The surface covered by this minibinder consists of an exposed β-strand, the loop leading into it and an adjacent helical stretch. It belongs to a putative quinol monooxygenase from Acetobacter sicerae.

Target sequence: MSQIEVVAIVKVKPGKGDEAAAAMKACVVPSRAEATNHAYTPFRDLDAPETLVFIERWESRQALQDHLETSHFKNMAAILEPLLATPIEIHILQPV

Starting binder, 83 residues: GLSKKELKKRIKEVKKEEKELVNEKLRRLGLIEEGEEVEDEEFEENSFVTVEEDEILVIFMYPTPEGFYLFLFEFPKNPDALQ

Backbone model:
């Protein structure tokens, strides 16, 4: 099975960056505790404070899909939903 | 709280509303043309419904060549509770 690299782009409404960052930070420890997770780190764009990014590594596409169904992800999703300016954009990547 | 029958009916209403919202948002993003719709089979395969105490959370995965978009929707479990 090939591990995958994942970039999740979270763009929020003006002034909502701090709330989004807090919700994303709260999801880190439980996500890293998933047996199939190998990296899970939130970042904030230095030049666009309403653009936040997760950089992740999972054992497989199925592992990522299973992550989306966890209670910690769903709790974060419920907090993020009213903050989002656009749908969350997820890129599934491999090294070049 | 809702009975099992009432909840099942509410979930069907929510899924209908989800489809309308997804199509509207995809058109605004330019990901589908005016008059186009996401097919029901994609909603069946790519939607995740979670029932919470006061709300229903729906997550829809729209596939793209690069990965997918995640659409997030919160609906009241009892529509009268938020009015």
């Amino acid at each position: 099975m090939s591990q995958i690299e994942v970039v999740a782009i979270v763009k929020v409404k003006p002034g909502k960056g701090d709330e989004a960052a807090a919700a994303m930070k709260a999801c880190v420890v439980p996500s890293r505790a998933e047996a199939t997770n190998h990296a899970y780190t939130p970042f904030r764009d230095l030049d666009a404070p309403e653009t936040l990014v997760f950089i992740e590594r999972w054992e497989s596409r199925q592992a990522l899909q299973d992550h989306l169904e966890t209670s910690h992800f769903k709790n974060m999703a419920a907090i993020l939903e009213p903050l989002l300016a656009t749908p969350i954009e997820i890129h599934i990547l491999q090294p070049v | 709280g809702l009975s099992k029958k009432e909840l099942k009916k509410r979930i069907k209403e929510v899924k209908k509303e989800e489809k309308e919202l997804v199509n509207e948002k995809l058109r605004r993003l330019g990901l589908i043309e005016e008059g186009e719709e996401v097919e029901d089979e994609e909603f069946e395969e790519n939607s995740f419904v979670t029932v919470e105490e006061d709300e229903i959370l729906v997550i829809f995965m729209y596939p793209t060549p690069e990965g997918f978009y995640l659409f997030l929707f919160e609906f009241p479990k009892n529509p009268d509770a938020l009015q």

All structures and outcomes here are computed, and none has been tested by experiment.

The binder's third strand pairs with the target's strand, with backbone hydrogen bonds from Phe68 to target Ile90 and from Leu70 to target Ile88. Its first two strands face the helical stretch, and its first helix reaches Pro87 in the target's loop. Each variant is made from the current lead and compared with it, beginning with the starting design.

L72F, in the third strand, is predicted to be harmless. Leucine rests against target Ala77, Glu81 and Leu84, while phenylalanine keeps the first two and exchanges Leu84 for Ala78. The trade appears even, and the mutation is not kept.

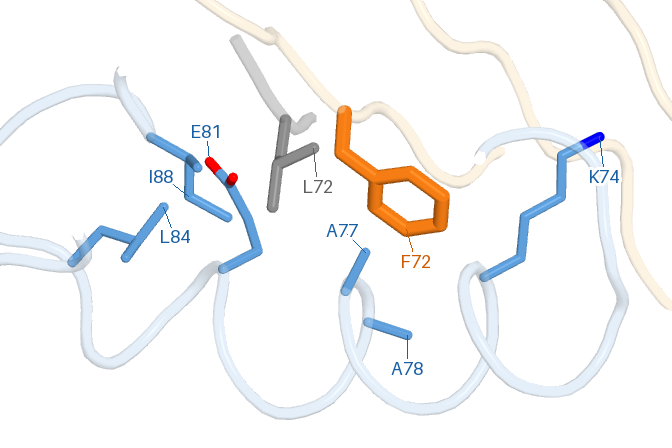
L72F near target Ala77, Ala78, Glu81 and Leu84, with the old side chain gray, the new one orange and target residues blue. In every panel, a dashed line is a polar contact in that particular model; the description keeps to bonds found in a majority of the models.

With T50Q, in the first strand, predicted binding is weaker. Threonine lies against target Lys74 and hydrogen bonds to it, whereas the variant cannot be placed reliably. Glutamine can also form hydrogen bonds, but may be too long and flexible here.

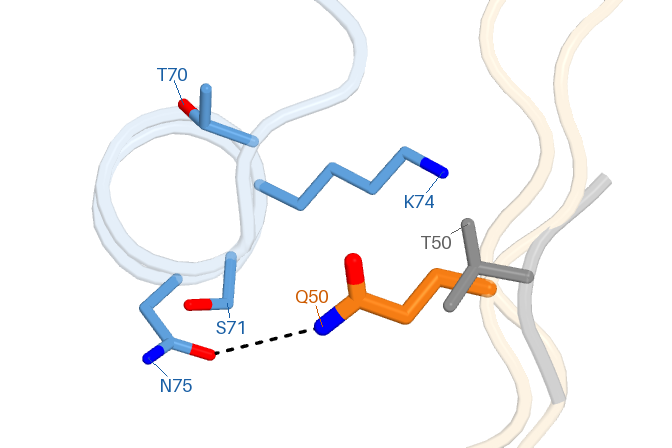
T50Q with target Thr70, Ser71, Lys74 and Asn75.

E55D+L70F is predicted to diminish binding. Binder Glu55, in the second strand, has no stable target contact, while Leu70 nestles among target Leu68, Phe73 and Ile90. The variant's position is uncertain. Crowding by the ring is plausible, although the two mutations cannot be judged separately.

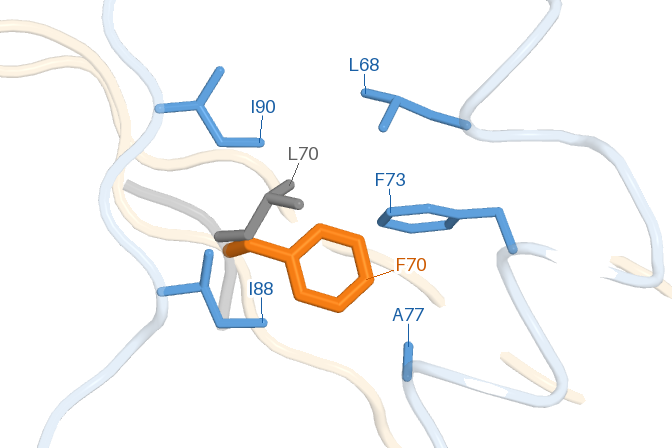
L70F among target Leu68, Phe73, Ile88 and Ile90.

L57E+L72F leaves predicted affinity about the same and is set aside. Glutamate at second-strand position 57 leans on target Lys74 as leucine does, with no salt bridge seen despite the opposite charges. Binder Phe72 now meets target Lys74, Ala77 and Ala78, giving up Glu81 and Leu84.

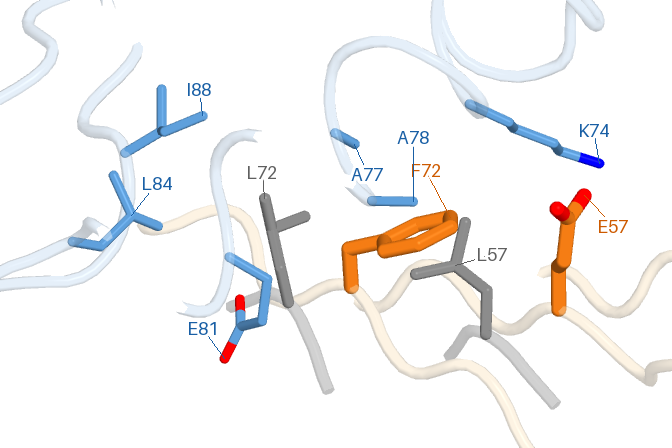
L57E+L72F with target Lys74, Ala77, Ala78, Glu81 and Leu84.

K25Q, in the first helix, is predicted to boost binding greatly, and this variant becomes the current lead. Lysine has no lasting target contact, and glutamine only grazes target Pro87. Elsewhere, binder Glu74 gains a backbone hydrogen bond to target Glu81, while binder Phe48 and Glu66 lose their packing against target Gln65 and His91. These small shifts do not readily explain so large a gain.

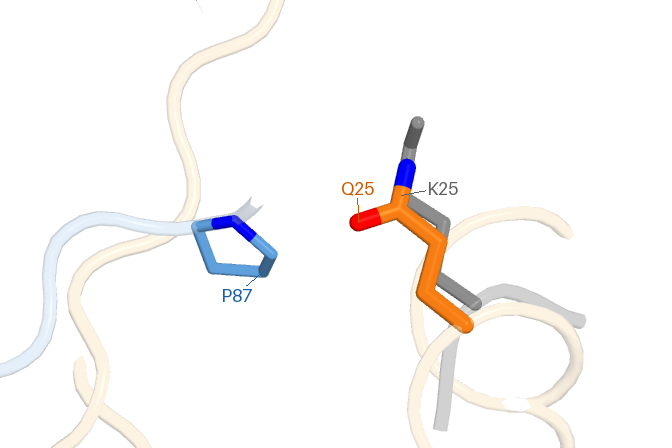
K25Q beside target Pro87.

Predicted affinity is much lower with F71W. The third-strand phenylalanine lies against target Pro87, a common pairing of an aromatic ring with proline. Tryptophan yields no dependable bound arrangement, suggesting that its larger ring system does not fit.

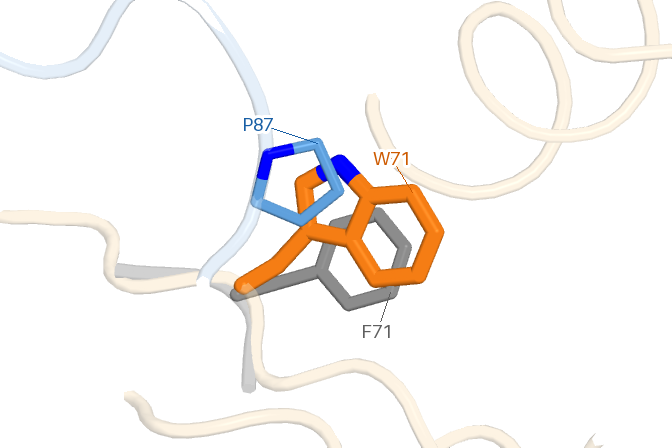
F71W beside target Pro87.

L70P is predicted to be very harmful, and the binder has no well-defined placement. Proline lacks an amide hydrogen and restricts the backbone, so it probably disrupts the pairing with target Ile88, besides removing leucine's nonpolar contacts.

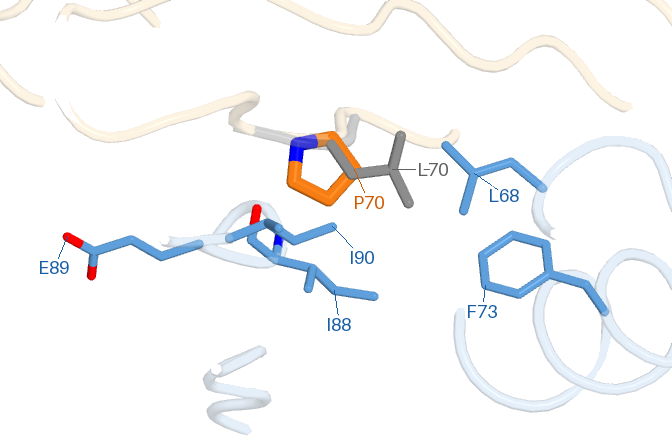
L70P laid onto the earlier design's pose, with target Leu68, Phe73, Ile88 and Ile90.

With F68M+E74L, both in the third strand, predicted binding is stronger, and the pair joins K25Q in the current lead. Phenylalanine touches target Leu64, Leu68, Ile90 and Ile92; methionine retains only Ile90, backbone hydrogen bond included. Binder Glu66 also loses its backbone bond to target Ile92. Leucine at 74 preserves the contacts with target Ala78 and Glu81 while removing a negative charge close to the latter. Relief of that repulsion may outweigh the losses, but neither mutation is tested alone.

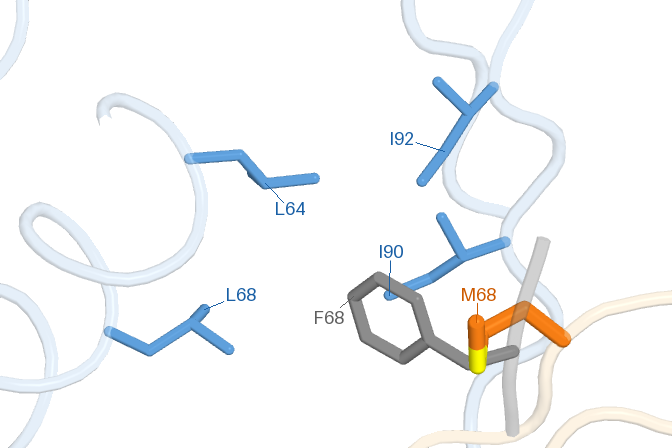
F68M with target Leu64, Leu68, Ile90 and Ile92.

L70P, made on this new lead, again gives far weaker predicted binding. Leucine here contacts target Leu68, Phe73, Ile88 and Ile90, and with proline no trustworthy complex emerges. The need for regular strand pairing seems to persist.

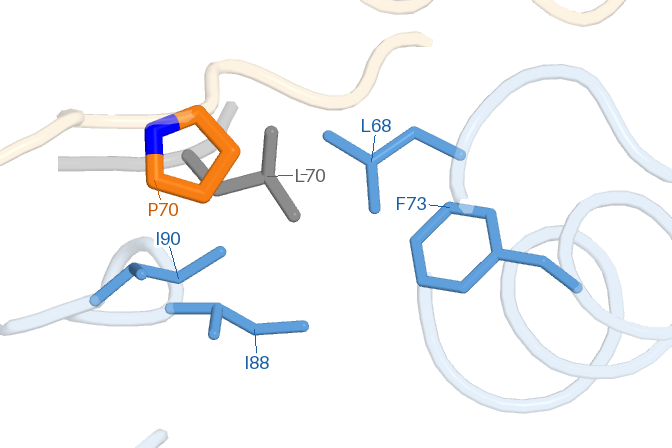
L70P among target Leu68, Phe73, Ile88 and Ile90.

L57W is predicted to diminish binding sharply. Tryptophan touches target Lys74 and Ala77 just as leucine does, but binder Leu72 loses target Leu84, and binder Leu74 loses its backbone hydrogen bond to target Glu81. The bulky ring may push the neighboring strand out of position.

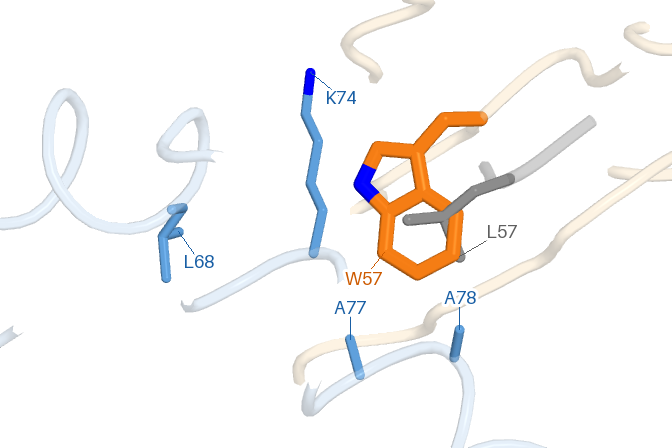
L57W with target Leu68, Lys74, Ala77 and Ala78.

For F73D, in the third strand, predicted affinity is far lower. The binder's phenylalanine only brushes target Glu81, whereas aspartate brings a like charge close to it and is probably repelled. Binder Leu74 loses its hydrogen bond to that glutamate and Leu57 leaves target Ala77, although Phe48 regains target Gln65.

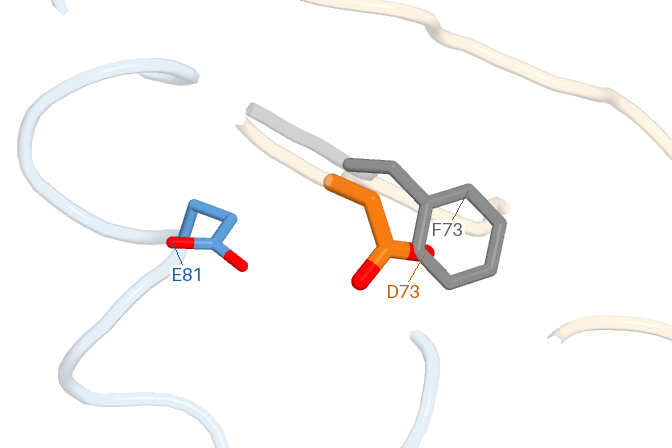
F73D beside target Glu81.

L29F, in the first helix, is predicted to be very harmful. Leucine sits against target Pro87, and phenylalanine extends the contact to Thr86. Binder Phe48 recovers target Gln65, but the backbone hydrogen bond to target Glu81 disappears. The ring may gain its extra contact at the cost of shifting the binder.

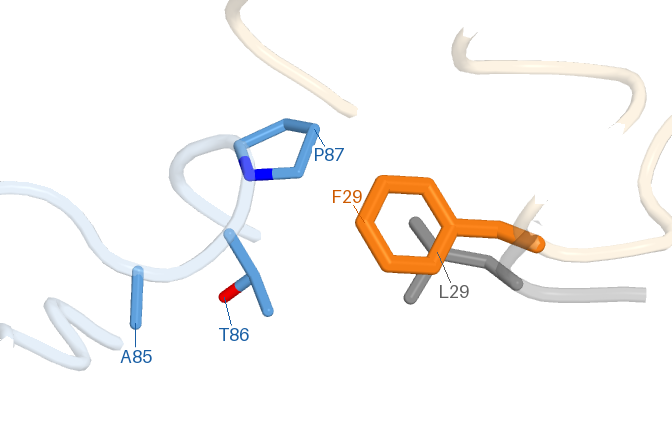
L29F with target Ala85, Thr86 and Pro87.

L70Y+F73L makes predicted binding much weaker. Tyrosine keeps the backbone bond to target Ile88 but no longer packs against it or target Phe73, while binder Leu72 picks up Ile88. Binder position 73 still scarcely reaches target Glu81. A large ring with a hydroxyl may suit the nonpolar site poorly, though F73L could share the blame.

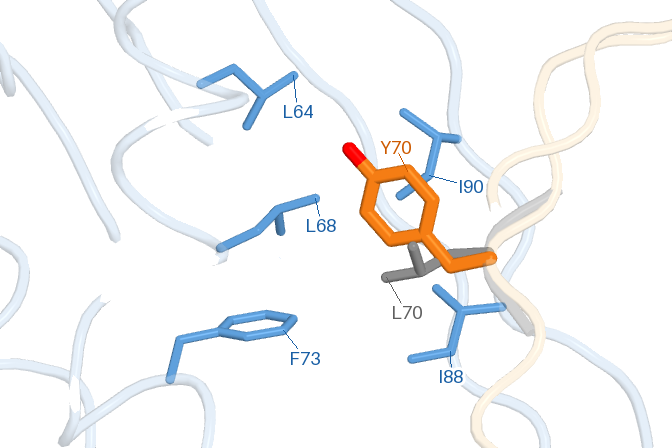
L70Y among target Leu64, Leu68, Phe73, Ile88 and Ile90.

L29K lowers predicted affinity. Lysine makes only glancing contact with target Pro87, and the return of binder Phe48 to target Gln65 does not compensate. Together with L29F, this suggests that the position needs a nonpolar side chain of moderate size.

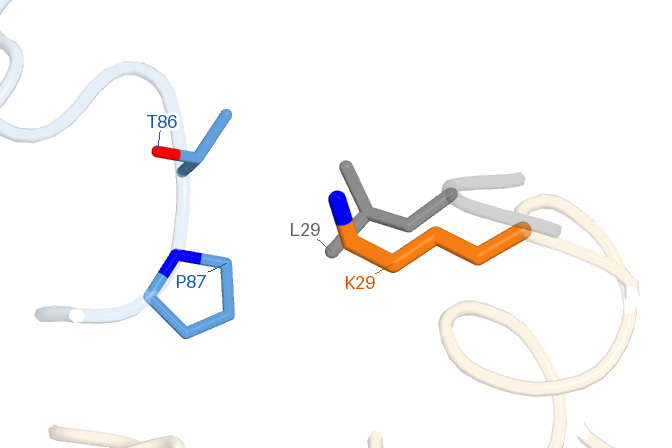
L29K beside target Thr86 and Pro87.

T50L is predicted to diminish binding greatly. Leucine still touches target Lys74 but cannot supply threonine's hydrogen bond. Binder Leu70 also loses target Leu68, and binder Leu74 loses target Ala78. Since glutamine fares poorly too, small size and a well-placed hydroxyl may both matter.

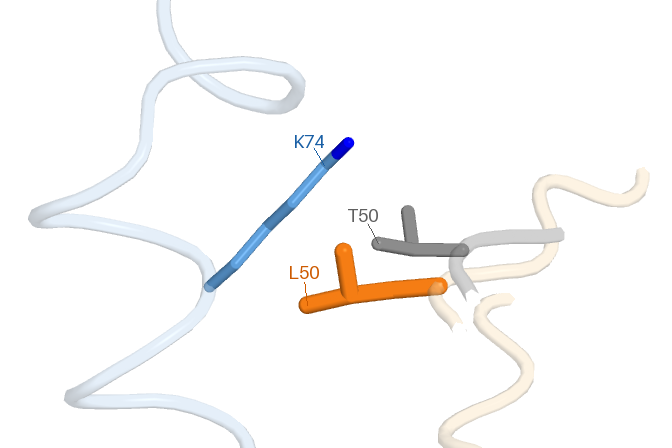
T50L beside target Lys74.

G67M+L74V is predicted to be harmless and is not carried forward. Glycine, in the third strand, hardly reaches target Ile90 and His91, whereas methionine lies against target Glu89 and His91. Valine keeps the packing with target Ala78 and Glu81 but loses the backbone hydrogen bond. A gain and a loss may cancel, or both may be small.

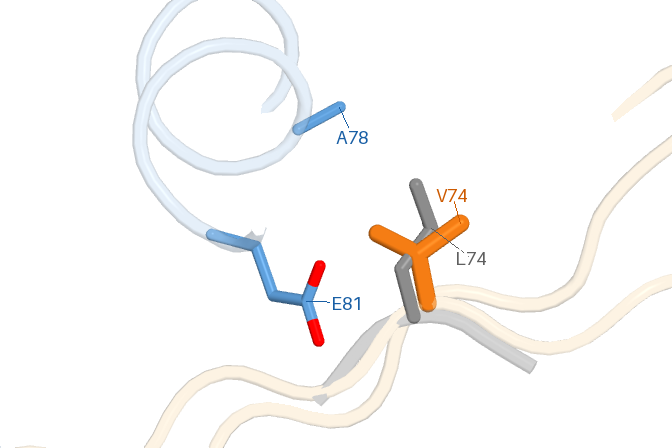
L74V with target Ala78 and Glu81.

With Y69K, in the third strand, predicted binding is essentially unchanged, and the current lead stands. Tyrosine's packing against target Pro87 and Glu89 gives way to a salt bridge with Glu89, and binder Leu70 loses target Leu68. The charge pair seems only to make up for the lost contacts.

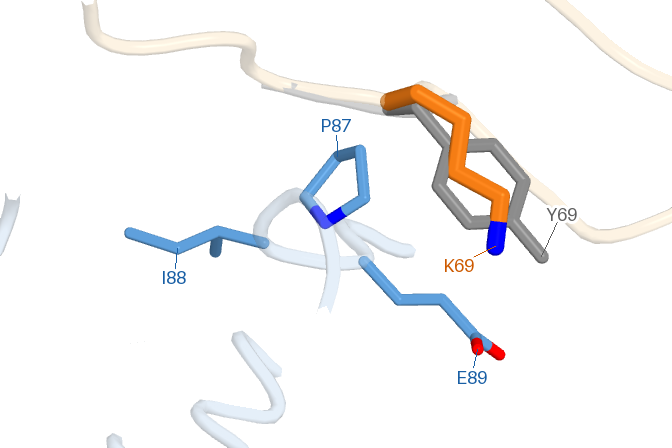
Y69K with target Pro87, Ile88 and Glu89.

G67K is predicted to be helpful and enters the current lead. Where glycine offers almost no contact, lysine lies along target Glu89 and His91 and forms a salt bridge with the glutamate. Unlike Y69K, it gains this charge pair without giving up existing packing, which probably explains the difference.

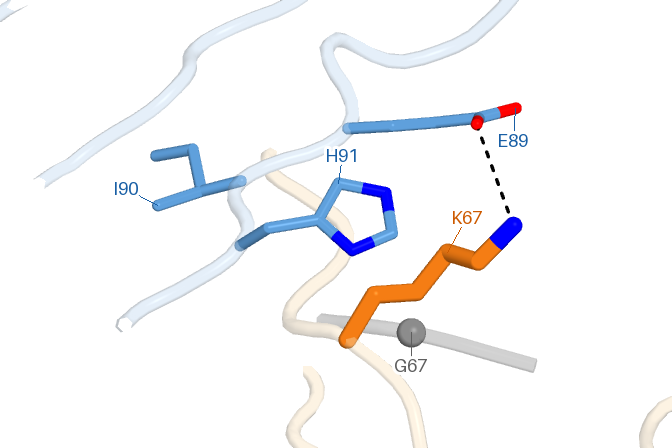
G67K with target Glu89, Ile90 and His91.

L72V has little effect on predicted affinity and is not adopted. Valine keeps leucine's contacts with target Ala77, Glu81 and Leu84. Binder Leu57 moves from target Ala77 to Ala78, and binder Leu70 loses target Leu68. As with phenylalanine, the site appears to accept nonpolar side chains of different sizes.

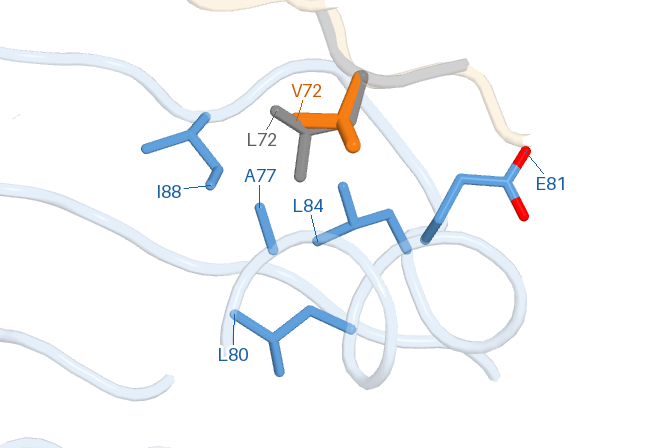
L72V with target Ala77, Leu80, Glu81 and Leu84.

The best design carries K25Q+G67K+F68M+E74L. Its interface is modelled with confidence, and its predicted binding is much stronger than that of the starting design.

Final sequence: GLSKKELKKRIKEVKKEEKELVNEQLRRLGLIEEGEEVEDEEFEENSFVTVEEDEILVIFMYPTPEKMYLFLFLFPKNPDALQ

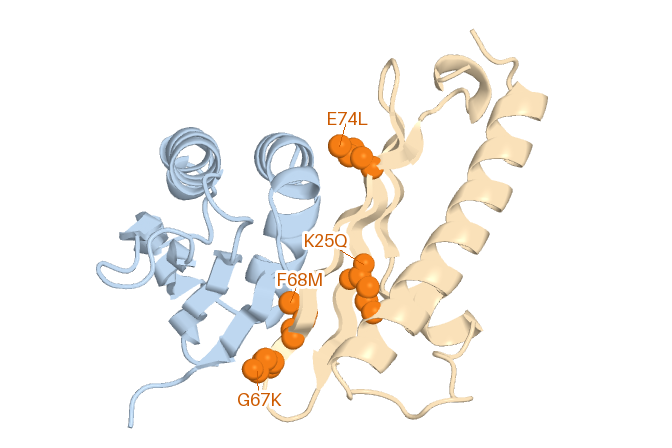
The whole final complex, with the target pale blue, the binder pale orange and side chains that differ from the start as orange spheres.

The predictions favor a binder whose third strand pairs with target Ile88 and Ile90 through the backbone at positions 70 and 68. Leucine is the best residue tried at binder position 70, where it fills the nonpolar patch between the target's strand and helical stretch. Binder Leu29 and Phe71 cover target Pro87, and binder Thr50 offers a compact hydrogen-bonding partner to target Lys74. Binder Phe48, Ile59 and Met61 also contact the helical stretch, but their preferences are untested. Position 72 accepts leucine, valine or phenylalanine, and position 69 tyrosine or lysine.

Around this core, the predictions favor lysine at binder position 67, opposite target Glu89, and glutamine at 25, for reasons the contacts leave unclear. Methionine at 68 and leucine at 74 are favored as a pair, which leaves an uncharged side chain beside target Glu81. The changes to avoid are a negative charge at binder position 73, proline at 70, larger rings at 29, 57 and 71 and probably at 70, lysine at 29, and longer side chains in place of Thr50.